Designing a minibinder against a universal stress protein

How does a small protein hold on to a surface that combines oily side chains, strand edges and scattered charges? Nonpolar groups need to be covered, backbone groups need hydrogen-bond partners, and every charge pair has to compete with water. That was the problem posed by our target, a universal stress protein from Verrucomicrobiota.

The target sequence: MKAIPKTSRGSSSDKRSSTRAVITDSSGHRVASAPLTGLAPLRFHIGTILVPMDFSNHSRHALRYAQSFAEQFGARLCLLHVVEPVVPTGEFGYAPVLPEDLDDQRLKSARAKMQTLVSELGTNVTVEPIVHLGRAWKEIVETARATPADLLIISTHGYTGFKYALLGSVAEKIVRHAPCPVLVVRPEERDFI

The starting binder, 63 residues long: MEDDEDKNIIDVSIIVSNKKLREKAYELFFFIAKFMYEKYGKKVEFNMYDKESKKEYVLKLEE

Predicted starting complex, target first:
């Protein structure tokens, strides 16, 4: 075994040449590593990135990651908002009639919000806004299959570390059924800043 | 007066349902890690869970 002698450091900003990407399993064994410089090209194509949008700050946070990745991969960005249908609670004998176009009005409103969001992105990336009526996790998974998405990016609340059991029910169903890798980004934590 | 480097580690999670997606996730991590480090100076750490094998993996940069 030959150890590399400890020597004086060069510029503190030039550590990239010695940095390795490392994957370890839960037993601490390395299962893969590669130097950061000279990484082989990605063997599969990332052509489409799907981002579910509920217009919250955390979904917008996921979108910022997705924009950067789409630029890097040359991928198109699909933004999906799901409108869940209004199902009126029927009363005995006579139910009030909701406007026939209520779901259509909600879809039109959602499409307008999506257009505003897209106009604000200021990106060179191709962006396709999509609005579907249905159950959120199901429409997300089905859209991921239909586009097809090569990467699905979602945001969820997290504190420290990741535990699968702490996913919300919608996110858990997305992960369970997704046809592609699901990247879960967290809001920036205080330990980042 | 120059940059005071904050902690540049970003934790993200990637979850895969089978081995085929896990292998894609390895390649994806390598590319994202390189991109984030080179462009933004940020070290990305992935916590990966493979639902099929019920195994966990940690993907990070080492200097």
């Amino acid at each position: 075994m030959k150890a590399i002698p400890k020597t004086s450091r060069g510029s503190s900003s030039d550590k990239r040449s010695s940095t390795r990407a490392v994957i370890t399993d839960s037993s601490g064994h390395r299962v893969a590593s590669a130097p950061l410089t000279g990484l082989a090209p990605l063997r599969f194509h990332i052509g489409t990135i799907l981002v579910p949008m509920d217009f919250s700050n955390h979904s917008r946070h996921a979108l910022r990651y997705a924009q950067s990745f789409a630029e890097q991969f040359g991928a198109r960005l699909c933004l999906l908002h799901v409108v869940e249908p209004v199902v009126p609670t029927g009363e005995f004998g006579y139910a009030p009639v909701l406007p026939e176009d209520l779901d259509d009005q909600r879809l039109k409103s959602a499409r307008a919000k999506m257009q505003t969001l897209v106009s604000e992105l200021g990106t060179n990336v191709t962006v396709e806004p999509i609005v579907h009526l249905g159950r959120a996790w199901k429409e997300i998974v089905e859209t991921a299959r239909a586009t097809p998405a090569d990467l699905l990016i979602i945001s969820t609340h997290g504190y420290t570390g990741f535990k699968y059991a702490l996913l919300g029910s919608v996110a858990e169903k997305i992960v369970r059924h997704a046809p592609c890798p699901v990247l879960v980004v967290r809001p920036e934590e205080r330990d980042f800043i | 007066m120059e940059d005071d480097e904050d902690k540049n580690i970003i934790d993200v999670s990637i979850i895969v349902s089978n081995k085929k997606l896990r292998e894609k996730a390895y390649e994806l991590f390598f590319f994202i890690a390189k991109f984030m480090y080179e462009k933004y100076g940020k070290k990305v750490e992935f916590n990966m869970y493979d639902k099929e094998s019920k195994k966990e993996y940690v993907l990070k940069l080492e200097e």

All structures and binding effects here were predicted by a model, and none was measured in an experiment.

At the outset, the binder's first strand paired with target V182 and V184, and its third strand ran along target R20 to S26. Its helix lay against target I23, F44, F69 and their neighbours. Each step mutated the parent sequence, meaning the best binder so far, and was judged against it.

We begin with S17T+I32V, which left computed binding about level. In the binder's loop, threonine only grazed target V175, R176 and A178, as serine had. On the helix, the smaller valine kept isoleucine's contact with target F69 and added F73, while a few contacts elsewhere dropped away. Neither mutation was kept.

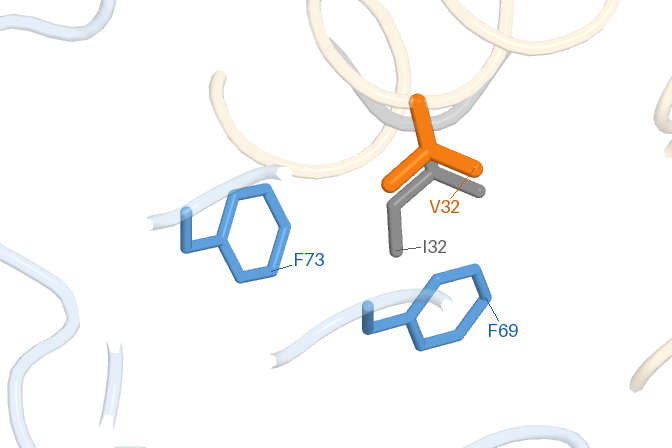
I32V beside target F69 and F73, with the old side chain in gray, the new one in orange and target residues in blue. These views use one predicted model apiece and draw its polar contacts as dashes; the discussion ignores those that don't recur across predictions.

Step two, I10V+E62Q, scored about the same as the parent sequence and was set aside. Valine on the first strand still rested on target Y65. On the third strand, neutral glutamine gave up the salt bridge to target R30 but preserved the backbone hydrogen bond to R20 and the packing against V22. That charge pair apparently contributed little.

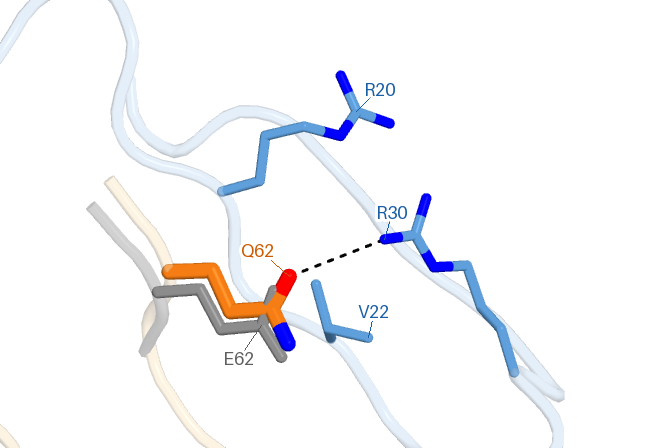
E62Q with target R20, V22 and R30.

With Y26K+V58I, expected affinity hardly moved, so the parent sequence stood. Lysine on the helix touched target I23 as tyrosine had, plausibly through the nonpolar part of its side chain. Binder position 58 remained paired with target T24 through the backbone, an interaction that valine and isoleucine can both supply.

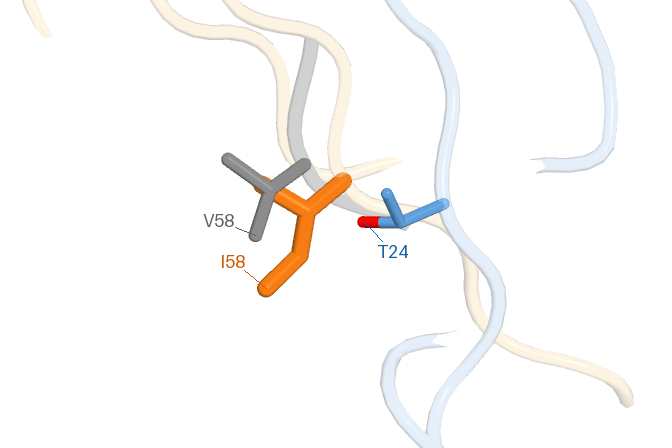
V58I next to target T24.

Next came F31Y+K34E, and computed binding held steady. On the helix, F31 had lain against target A40, P41 and L42. Tyrosine kept L42, met F73 and hydrogen-bonded to Q72. Meanwhile, glutamate at binder position 34 largely lost lysine's packing against target L39. Gain and loss may have cancelled, or both may have been small. The pair was dropped.

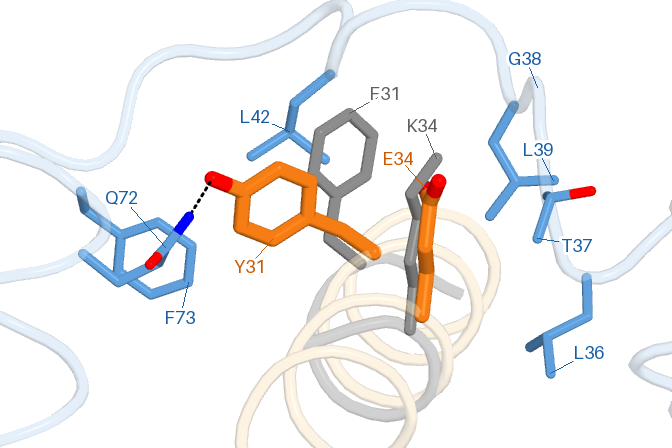
F31Y+K34E among target L39, L42, Q72 and F73.

The fifth step, K24F+I32L, also scored level with the parent sequence and was not retained. Where lysine on the helix had touched target F44, phenylalanine reached I46 and P181 as well. Leucine added target F73 to the existing F69 contact, but binder L28 lost touch with target I46. Wider hydrophobic contact did not automatically improve the prediction.

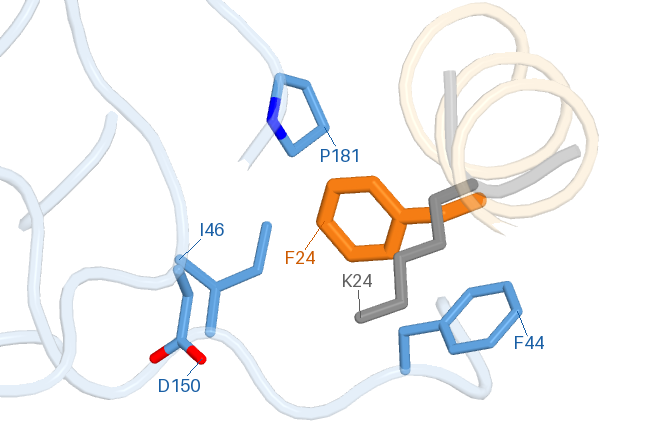
K24F with target F44, I46, D150 and P181.

With L28I+N47W, computed binding went up. On the helix, leucine had touched target I46 and F73, whereas isoleucine, which branches closer to the backbone, met F44, I46 and P181. On the second strand, asparagine had only brushed target F162, and the broad tryptophan ring now lay against K163 and Y164. Either a better helix fit or the newly covered surface could explain the gain. Both mutations entered the parent sequence.

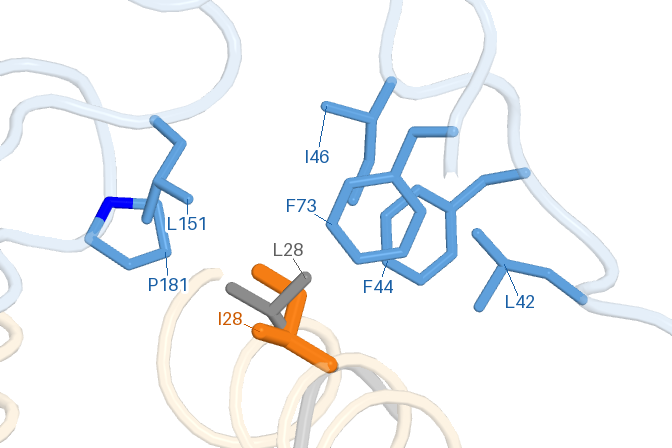
L28I among target F44, I46, F73 and P181.

Against that new parent sequence, L21S+E27Q was expected to leave affinity much as it was. Serine on the helix surrendered nearly all of leucine's packing against target P179, C180 and P181. Glutamine stopped packing against target R43, yet kept the hydrogen bond to its backbone and the contact with F44. The contacts did not explain why losing the leucine cost so little. Neither mutation went forward.

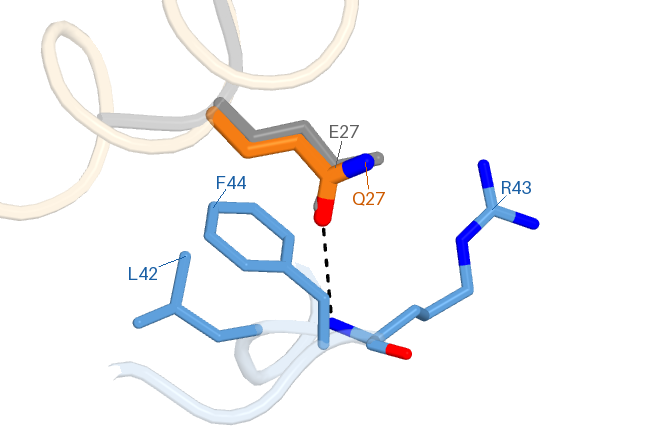
E27Q beside target L42, R43 and F44.

Step eight, I14W+K24F, scored below the parent sequence and was discarded. On the first strand, isoleucine had sat against target P181 and L183, and tryptophan extended this to L151 and V182. Phenylalanine again spanned target F44, I46 and P181. However, binder V16 and L21 both lost contact with target P181. Since K24F had been tolerated earlier, crowding by tryptophan was the likelier cause, although the two rings may have been troublesome only together.

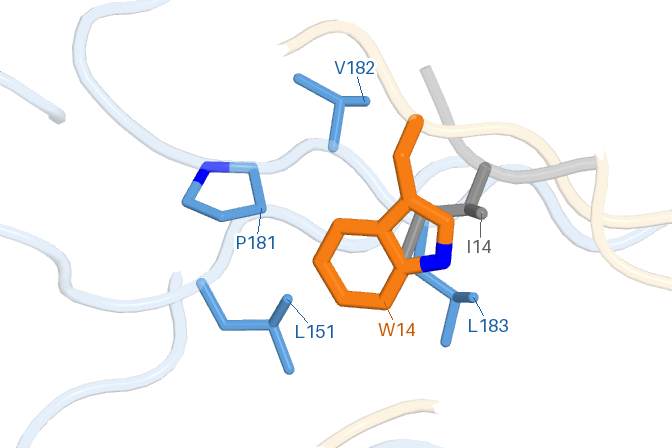
I14W with target L151, P181, V182 and L183.

I10L+Y26Q made no real difference to computed binding. In the parent sequence, I10 on the first strand only skimmed the target, while leucine settled against target Y65 and F192. Glutamine at binder position 26 maintained the contact with target I23, as lysine had before, so that contact did not seem to require a ring. The parent sequence stayed.

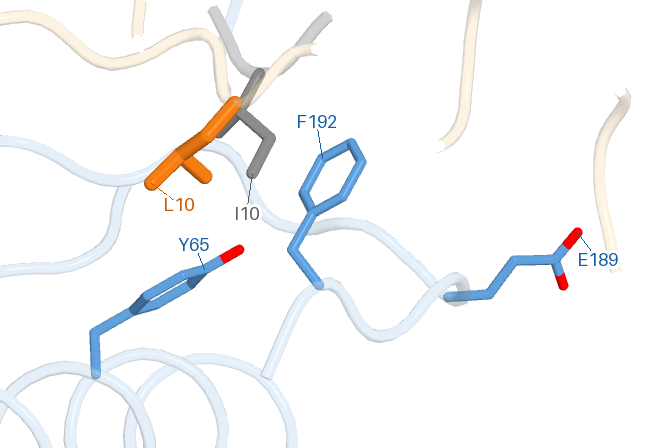
I10L near target Y65, E189 and F192.

Then came F29K+K34R, which scored on a par with the parent sequence and was left behind. Binder F29 had touched target A21, and lysine found no lasting partner. Further along the helix, arginine lay against target L36 and L39, moving the hydrogen bond made by K34 from the backbone of the former to that of the latter. The ring at 29 looked dispensable, unless the new contacts compensated.

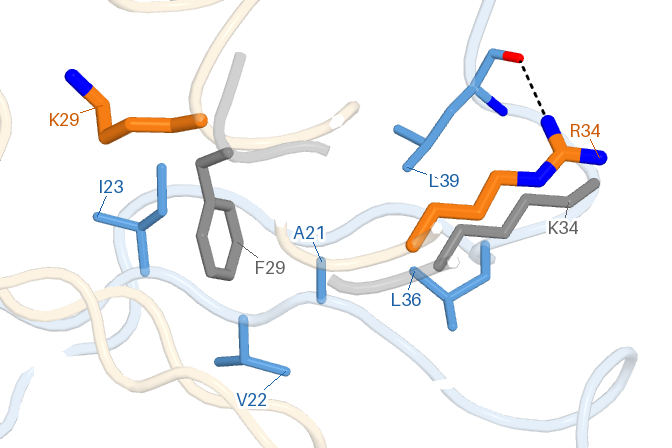
F29K+K34R with target A21, I23, L36 and L39.

For I28L+F31N, expected affinity was essentially unchanged, and the parent sequence was retained. Restoring leucine exchanged target F44, I46 and P181 for F73 and L151. Asparagine at binder position 31 still reached target L42 and F73, though no longer A40 or P41. This hinted that N47W had mattered more in step six, but the accompanying F31N prevented a clean test.

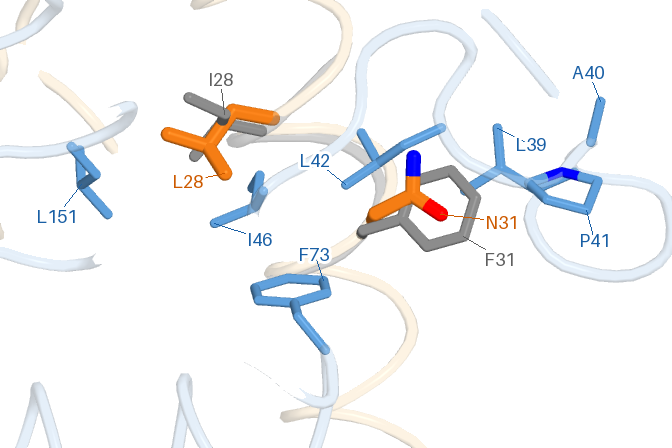
I28L+F31N among target L42, I46, F73 and L151.

Step twelve, V16I+Y26F, scored far above the parent sequence. Isoleucine on the first strand kept valine's contact with target P181, with an extra carbon to offer. On the helix, phenylalanine reached beyond target I23 to V31 and A32. Removing the hydroxyl may have let the ring settle into this nonpolar patch, where tyrosine, lysine and glutamine had reached only I23. Binder E23 also gained a salt bridge to target R43. The credit could not be divided between the mutations, and both were carried forward.

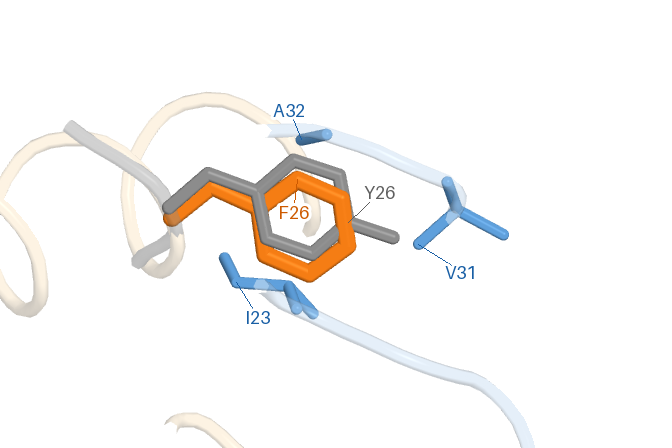
Y26F beside target I23, V31 and A32.

F30M+L61A was expected to reduce affinity relative to this updated parent sequence. On the helix, F30 had covered target A21, I23, A32, S33, A34 and L39, and methionine kept all but L39. On the third strand, alanine was too short to reproduce leucine's packing against target T19, A21 and L36. Both mutations thinned the hydrophobic cover over the same region, a plausible reason for the decline. They were rejected.

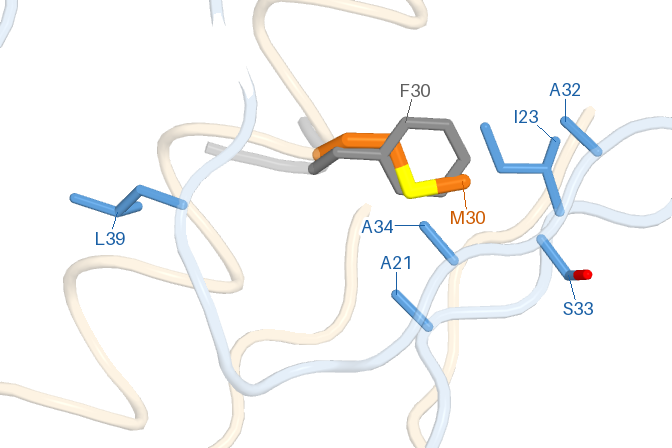
F30M with target A21, I23, A32, S33, A34 and L39.

With S17K+V58T, computed binding went down. Serine in the loop had by now come to touch target H177 and hydrogen-bond to the backbone of A178, whereas lysine held no stable contact. Binder S13 and I15 also lost their backbone bonds to target V184 and V182. Threonine at binder position 58 stayed paired with target T24, so suspicion fell on the lysine loosening the adjacent first strand, though it was never tested alone. Neither mutation was adopted.

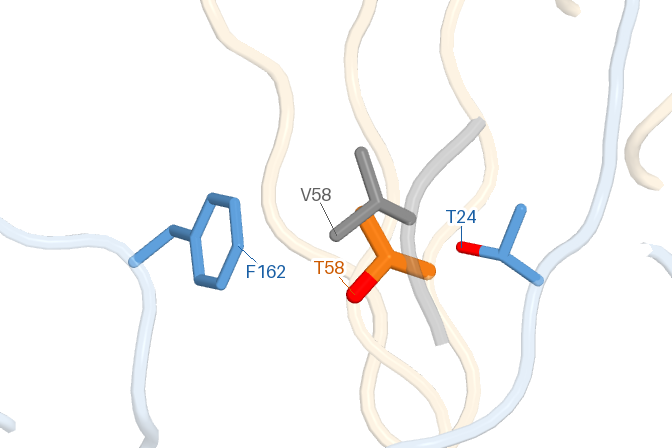
V58T with target T24 and F162.

The pair E23D+E56L scored below the parent sequence, which stayed in place. Aspartate on the helix, a carbon shorter than glutamate, still touched target F44 but lost the salt bridge to R43. Leucine on the third strand made a backbone bond to target S26 but could not replace glutamate's salt bridge to K163. Losing one or both charge pairs probably accounted for the drop.

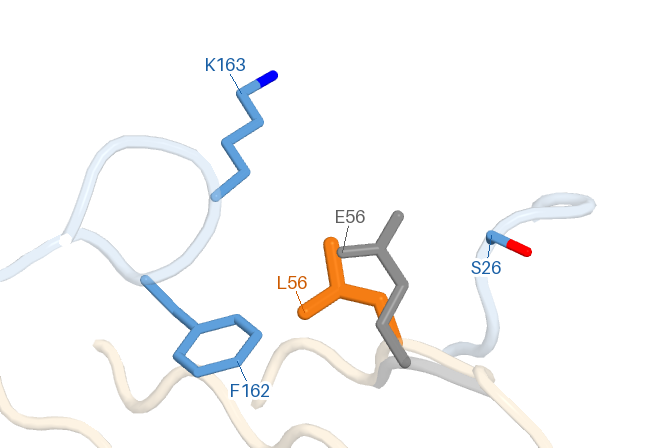
E56L near target S26, F162 and K163.

Step sixteen, F31V+E62D, left computed binding about where it had been and was not kept. Valine on the helix retained target L42 and F73 while losing Q72. Aspartate preserved the third strand's contacts with target R20 and V22 and added a salt bridge to R30. As in step two, that bridge seemed to matter little.

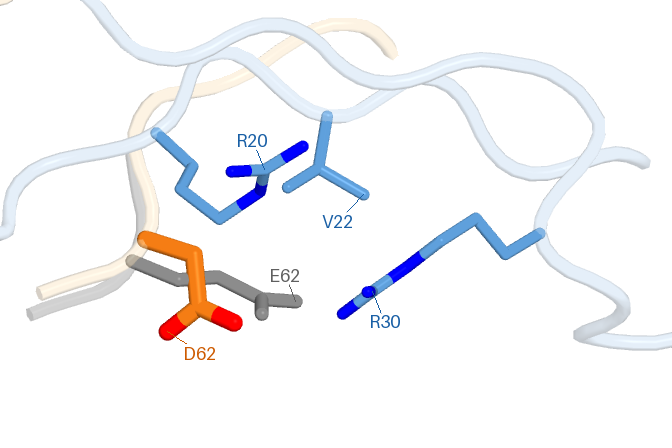
E62D beside target R20, V22 and R30.

The best design was therefore the one from step twelve. It carried V16I+Y26F+L28I+N47W, scored far above the starting binder and had a confidently predicted interface.

Its sequence: MEDDEDKNIIDVSIIISNKKLREKAFEIFFFIAKFMYEKYGKKVEFWMYDKESKKEYVLKLEE

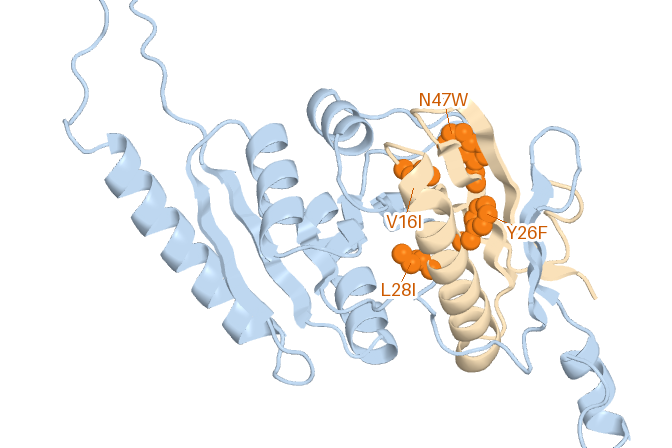
The whole final complex, with the target in pale blue, the binder in pale orange and the side chains of V16I+Y26F+L28I+N47W as orange spheres.

So what did this target want from a binder? The predictions favored backbone pairing along two edges, with binder S13 and I15 against target V184 and V182, and binder V58, K60 and E62 against target T24, V22 and R20. Around that frame they favored well-fitted nonpolar side chains. Binder F26, F30 and L61 covered the region around target A21 and I23, binder I16 and I28 met target P181, and binder W47 lay against target F162 and K163. The favored polar groups on the binder were a small hydrogen-bonding serine at 17 and glutamates at 23 and 56, within reach of target R43 and K163. All these side-chain preferences were inferred from paired mutations.

Binder positions 10, 31, 32, 34 and 62 accepted several substitutions with little predicted effect. The changes to avoid, as far as the predictions went, were a bulky ring at 14, a long charged side chain at 17, trimming 30 and 61 together, and giving up both salt bridges at 23 and 56.